A tyrosine on a β-strand, offering both an aromatic face and a hydroxyl group, marked the site on this target, a ketosteroid isomerase-like protein from Burkholderiales. All structures and binding effects described here were predicted, and none were measured.

The target sequence was: MKLANHATAAAAAVLGVMMVMPASAQPAAPLQALDRDPLTLQVAEAERAFARTMAQRDLAAFAQFVSEDALFFAGRKTQKGRAEVVAAWKRFFDGAQAPFSWAPDQVELAPGGQFAYSTGPVWGPDGKLISRFNTVWRLESPGVWRVLYDRGEALPCDCAKP

The starting minibinder, 63 residues long, was: QSSAAWRKLRKRLLRMLEEDLDQIDYEAAYADEDEDDEGYTASFARLRELYRSLKEEEEEEEQ

Structure prediction before any mutation:
Amino acid sequence: MKLANHATAAAAAVLGVMMVMPASAQPAAPLQALDRDPLTLQVAEAERAFARTMAQRDLAAFAQFVSEDALFFAGRKTQKGRAEVVAAWKRFFDGAQAPFSWAPDQVELAPGGQFAYSTGPVWGPDGKLISRFNTVWRLESPGVWRVLYDRGEALPCDCAKP
Amino acid sequence: QSSAAWRKLRKRLLRMLEEDLDQIDYEAAYADEDEDDEGYTASFARLRELYRSLKEEEEEEEQ
Repeated sequence: MKLANHATAAAAAVLGVMMVMPASAQPAAPLQALDRDPLTLQVAEAERAFARTMAQRDLAAFAQFVSEDALFFAGRKTQKGRAEVVAAWKRFFDGAQAPFSWAPDQVELAPGGQFAYSTGPVWGPDGKLISRFNTVWRLESPGVWRVLYDRGEALPCDCAKP
Repeated sequence: QSSAAWRKLRKRLLRMLEEDLDQIDYEAAYADEDEDDEGYTASFARLRELYRSLKEEEEEEEQ
């Protein structure tokens, strides 16, 4: 069948990646207000908050980030709309430990400011890089960004289940 | 007008969208009397509209 579109995201602990001190002298400072459009910072924060719902085991909060007309491309079957996405992702929230984690390493606004694209690493629970996420965000009202499109990218190594 | 960073990501996003939209079209074509109905179709239409908008941007910049 037509299926294997994209790899499923899986999780890792973020702390291992952030060994560098968070001082203002850090050369690789992430998205900072001095260098970025405020809307770009909103989207980066939305992606971080979206990822935080997984870490906090909060499926209801996760659902609030998903647009009613979202499309998630996860493995065998496209998940269409908020209800299907939540149903498919529910199993990732069942245990006490998050099966994966993620953070954005790049965010860009589309011209017009109504859409944004974010991408970044996905780590497994052991901190191993296992995939990348790709998300299109839609501005649905002032300050409210929701995920319209989500798709992971497989790595050349094996992709264990999250 | 658009930044180099956006143009690079837009190109990657367009490739992903082409693949994924083709996959949905294929799924719809081979679903039997599929119950893929207007609710799911609305999700697809919005993403296809995004794709067209991004594609038009790219083509205008390449003139």

That tyrosine, the target's Y149, shared a largely nonpolar strand surface with L71, F73, Y117 and V136, accompanied by charged residues such as D69, R151 and E153. The binder laid two helices across it, the first contributing W6, L9, L13, M16, L17 and D20, and the second S43, R46, L47 and L50. Each mutant was compared with its parent, the best design up to that point.

The first mutant changed the binder's D to V at position 20, Y to F at position 26 and R to E at position 46, and was predicted to destabilize the complex greatly. No reliable placement emerged. In the parent, D20 had hydrogen-bonded to target Y149 and paired with R151, while R46 had paired with target D69. Valine could supply neither polar bond, and glutamate would probably repel D69. Position 26 had made no consistent contact.

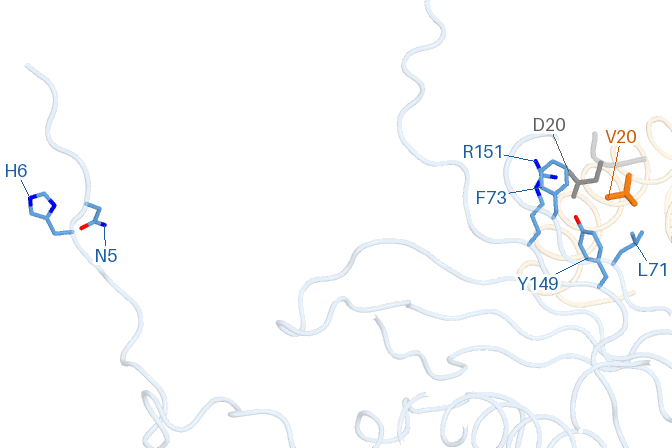
D to V at position 20 is shown near target F73, Y149 and R151, with the old side chain gray, the new one orange and target residues blue. In every panel, a dashed line is a polar contact in that particular model; the description keeps to bonds found in a majority of the models.

Changing S to V at position 3, M to E at position 16 and R to A at position 46 had a strongly negative predicted effect. E16 gained a salt bridge to target R151 but gave up methionine's packing against Y117 and N134. A46 lost the bridge to target D69, V3 had no stable partner, and the binder shifted. A new charge pair apparently could not repay these losses.

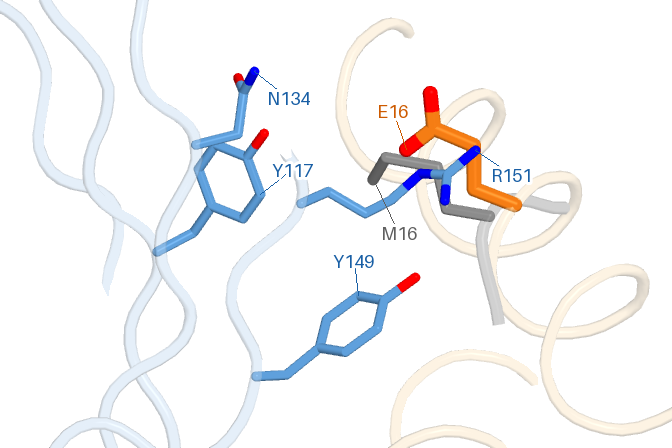
M to E at position 16 is shown with target Y117, N134, Y149 and R151.

A mutant with R to K at position 12, Y to S at position 40 and E to Q at position 57 was superior by the score and became the parent. K12 kept the salt bridge to target E153 and added a hydrogen bond to N134, although it remained near the like-charged R132. S40 and Q57 still met target K80 and P111, respectively. The added bond was a plausible reason, but no mutation was tested alone.

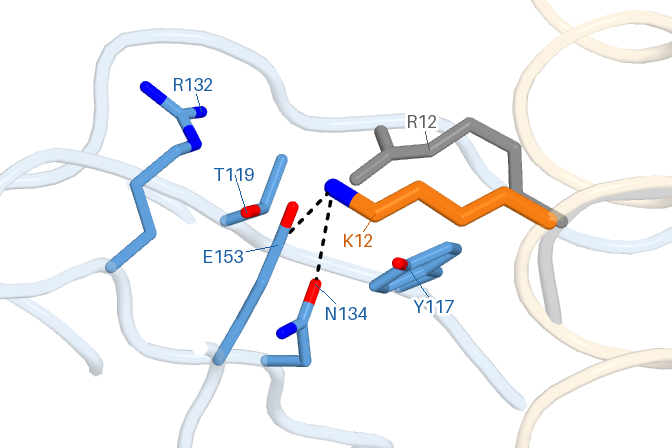
R to K at position 12 is shown with target R132, N134 and E153.

Next, A to S at position 5 and L to V at position 50 were predicted to be harmless but no advance, so the parent stayed. S5 hydrogen-bonded to target E108, while the shorter V50 kept target F115 and lost V136. Small gains and losses may have cancelled.

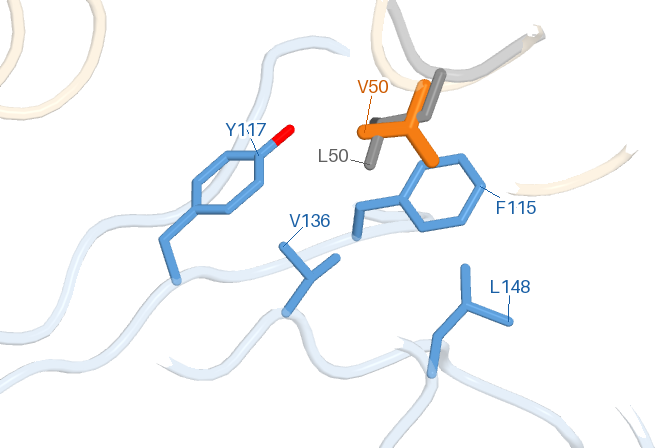
L to V at position 50 is shown with target F115 and V136.

The pairing of L to M at position 13 with Q to V at position 23 was predicted to be very harmful. L13 had nestled against target Y117, V136 and Y149, whereas M13 reached only Y149. Position 23 merely grazed the target before and after, so the likelier cause was losing leucine's branched fit to this nonpolar patch.

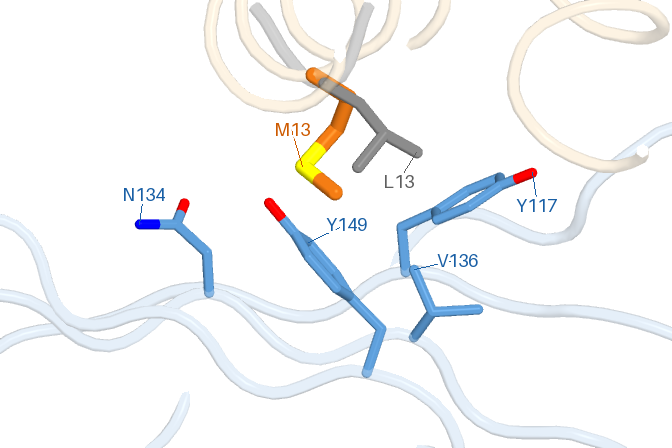
L to M at position 13 is shown with target Y117, V136 and Y149.

With L to M at position 9, M to P at position 16 and R to L at position 46, the mutant was far inferior by the score. M9 added a contact with target V107, but P16 lost target N134 and L46 could not form the salt bridge to target D69. Binder K12 also lost its bonds to N134 and E153. Proline, lacking a backbone amide hydrogen, may have distorted that stretch of helix.

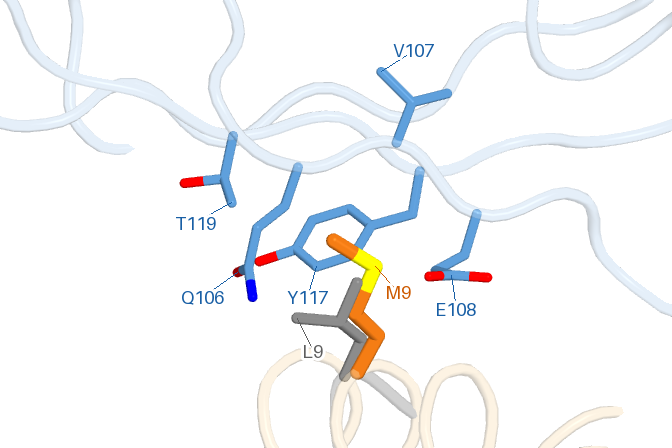
L to M at position 9 is shown with target Q106, V107, E108 and Y117.

Mutating L to I at position 13 and F to M at position 44 was predicted to destabilize the complex. I13 retained only target Y117, and M44 lost the contacts that phenylalanine had made with target L71 and K80. Isoleucine matched leucine in size but branched nearer the backbone, suggesting that shape mattered as well as hydrophobicity.

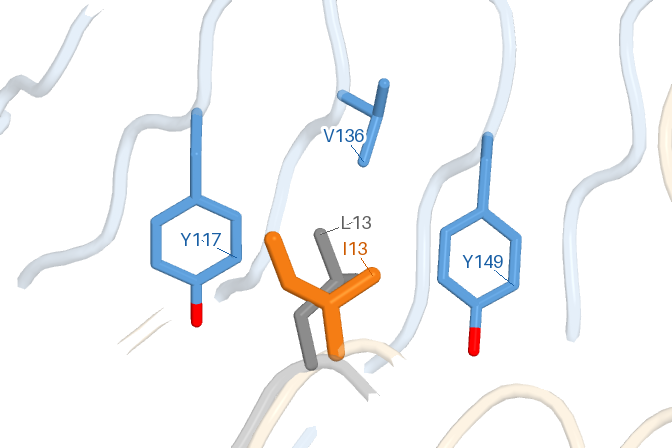
L to I at position 13 is shown with target Y117, V136 and Y149.

For W to Y at position 6, K to I at position 12 and Q to M at position 23, the predicted effect was strongly negative. Y6 still lay against target A110 and P111 and added E108 and L109, while M23 found no lasting partner. I12 only brushed target Y117, forfeiting lysine's bonds to N134 and E153. That polar loss was the most visible explanation.

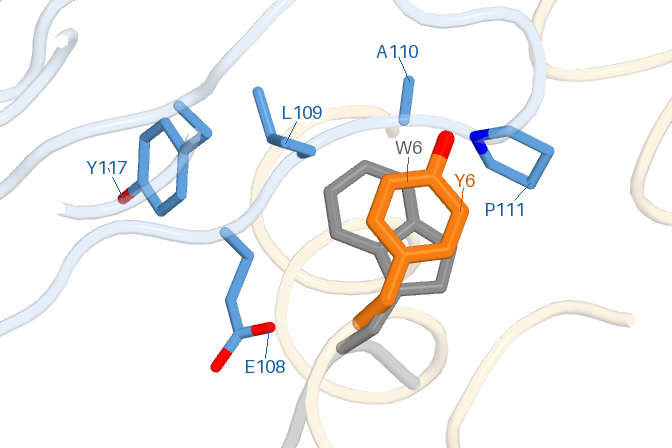
W to Y at position 6 is shown with target E108, L109, A110 and P111.

Another mutant carried M to Y at position 16, S to Y at position 40 and Q to W at position 57, and was inferior by the score. Y16 kept target N134 and R151, Y40 kept target K80, and W57 touched target A110 as well as P111. The contacts did not explain the decline.

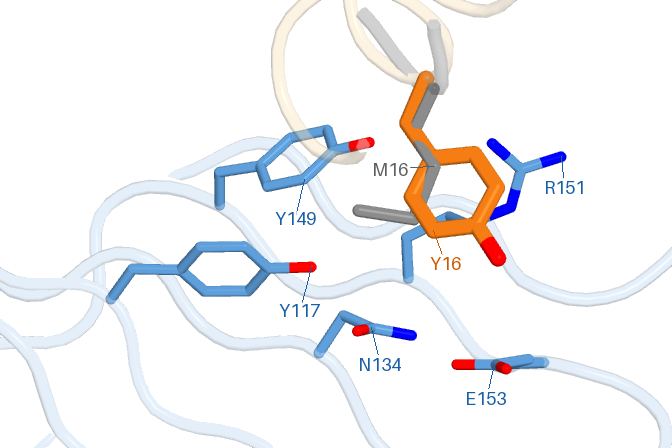
M to Y at position 16 is shown with target Y117, N134 and R151.

Together, A to H at position 5, I to N at position 24 and L to W at position 47 were predicted to destabilize the complex severely. H5 rested on target E108, but N24 and W47 both lost target F73. The tryptophan instead reached target L148 and hydrogen-bonded to the D69 backbone, while its binder neighbours S43 and L50 lost packing. Uncovering F73 and crowding the second helix were both possible causes.

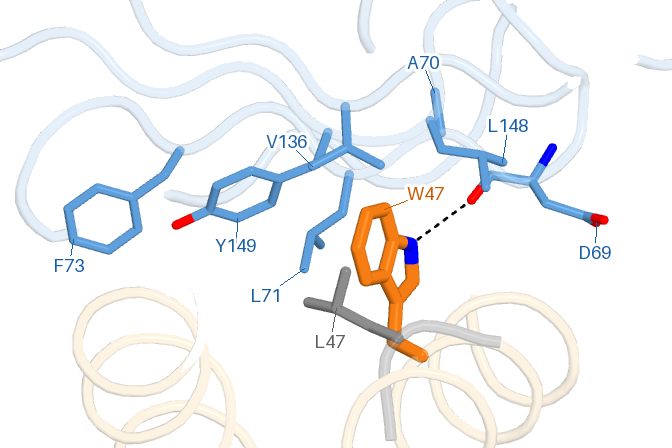
L to W at position 47 is shown with target D69, L71, F73, L148 and Y149.

The mutations E to Q at position 27 and L to D at position 50 had a roughly neutral predicted effect and were not kept. Q27 lost a hydrogen bond to target T78. D50 traded target F115 and V136 for a hydrogen bond to Y149, which also bonded to binder R46 but lost interactions with binder L13, L17 and D20. The tyrosine seemed to have exchanged partners without net benefit.

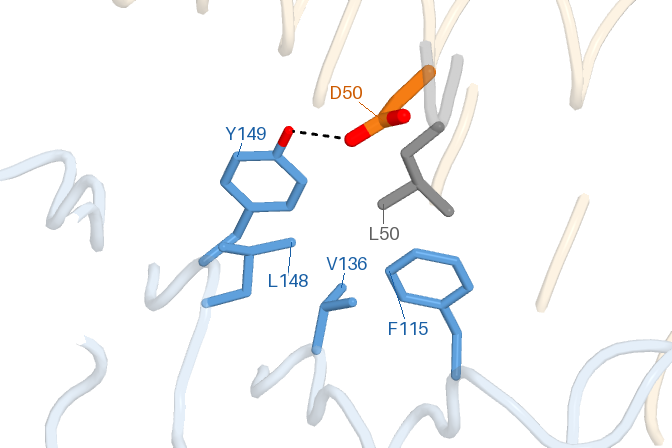
L to D at position 50 is shown with target F115, V136 and Y149.

Combining L to V at position 13 with M to D at position 16 was predicted to be highly harmful. V13 no longer reached target V136 or Y149. D16 formed a salt bridge to target R151 but lost N134. As with glutamate earlier, complementary charge at position 16 did not appear to make up for thinner packing.

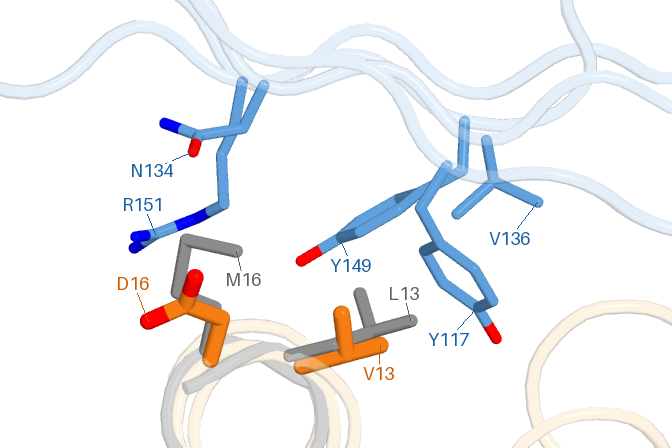
M to D at position 16 and L to V at position 13 are shown with target Y117, V136, Y149 and R151.

A mutant bearing D to S at position 20 and S to Y at position 43 was predicted to stabilize the complex, and it became the parent. S20 kept the hydrogen bond to target Y149 and replaced the R151 salt bridge with a hydrogen bond. Y43 spread beyond target D69 and L71 onto A70, K80 and G81, bonding to the backbone of E68 instead of D69. This broader coverage may have outweighed the packing lost by binder L50, although the two mutations were not separated.

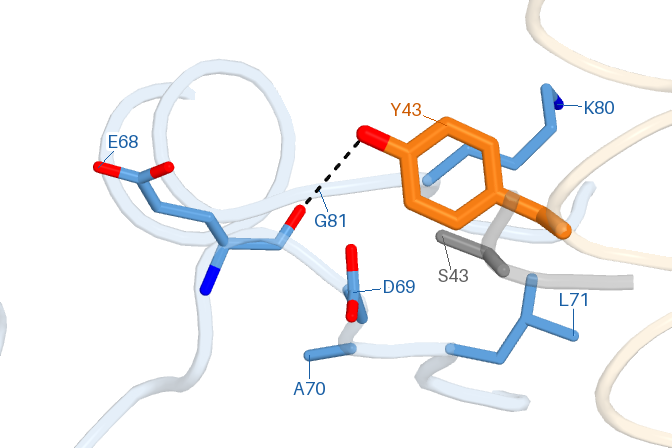
S to Y at position 43 is shown with target E68, D69, A70, L71, K80 and G81.

On this parent, L to M at position 9 and L to P at position 17 had a sharply negative predicted effect. The binder could not be positioned with confidence. L9 had lain against target Q106, E108 and Y117, and L17 against target Y149. A proline within the helix was the stronger suspect, though M9 had also appeared in an earlier poor mutant.

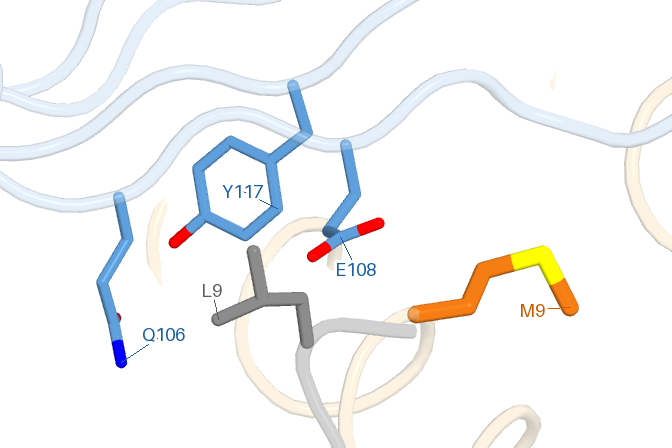
L to M at position 9, overlaid on the parent's pose, is shown with target Q106, E108 and Y117.

Changing L to K at position 13 and M to G at position 16 gave a mutant far inferior by the score, again with an uncertain bound arrangement. Lysine would have brought a charge to the nonpolar patch at target Y117 and V136. Glycine removed the side chain that had covered target Y117, N134 and R151, and probably loosened the helix too.

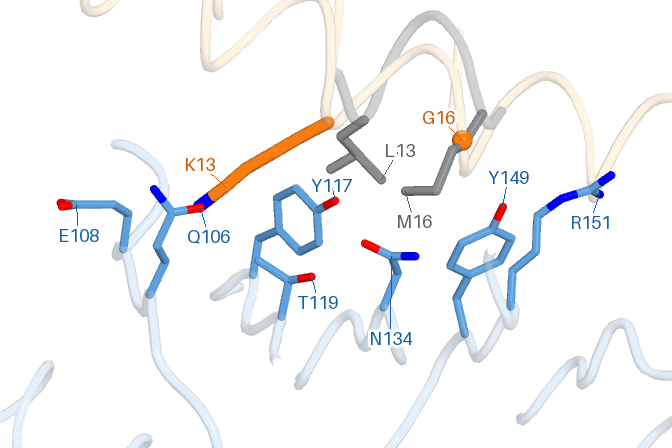
L to K at position 13 and M to G at position 16, overlaid on the parent's pose, are shown with target Y117, N134, Y149 and R151.

The set of L to A at position 9, S to D at position 20 and G to E at position 39 was predicted to be harmless without helping, and the parent was retained. A9 kept target E108 and Y117 but lost Q106, D20 restored the salt bridge to target R151, and E39 made no persistent contact. This hinted that either polar residue suited position 20 and that Y43 underlay the earlier gain, though the accompanying mutations left room for doubt.

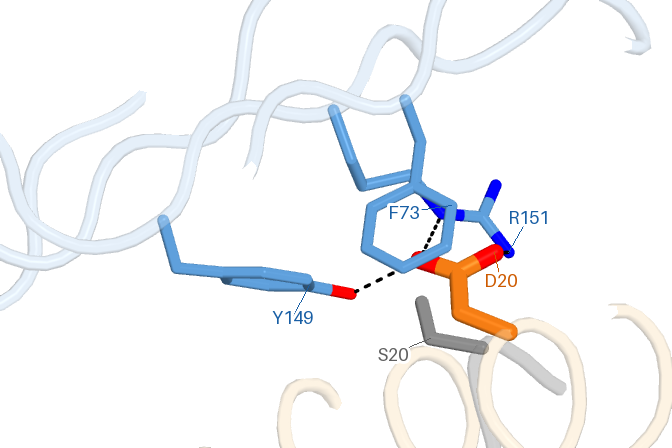
S to D at position 20 is shown with target F73, Y149 and R151.

The best design overall was far superior to the start by the score and had a confidently predicted interface. It carried R to K at position 12, D to S at position 20, Y to S at position 40, S to Y at position 43 and E to Q at position 57.

Its sequence was: QSSAAWRKLRKKLLRMLEESLDQIDYEAAYADEDEDDEGSTAYFARLRELYRSLKEQEEEEEQ

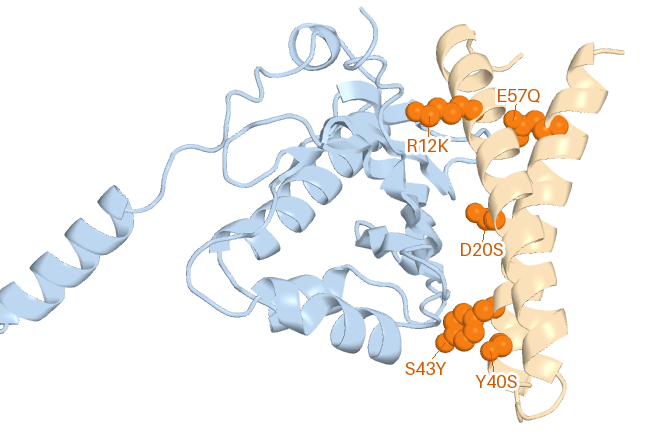
The final complex is shown with the target pale blue, the binder pale orange and the side chains that differ from the start as orange spheres.

Taken together, and allowing that mutations always came in groups, the predictions favored a closely fitted nonpolar core. In the binder, that meant leucine at 13 against target Y117 and V136, methionine at 16 across target Y117, N134 and R151, and leucine at 17 on target Y149. Binder I24, F44 and L47 covered the patch around target L71 and F73.

Around that core, the predictions favored lysine at 12 for target N134 and E153, serine or aspartate at 20 for target Y149 and R151, tyrosine at 43 for the target loops around D69 and K80, and arginine at 46 for target D69. Binder position 50 was comparatively tolerant. They disfavored mutants that put proline or glycine in the first helix, replaced L13 or M16, placed tryptophan at 47, or left positions 12, 20 or 46 unable to bond with their polar partners.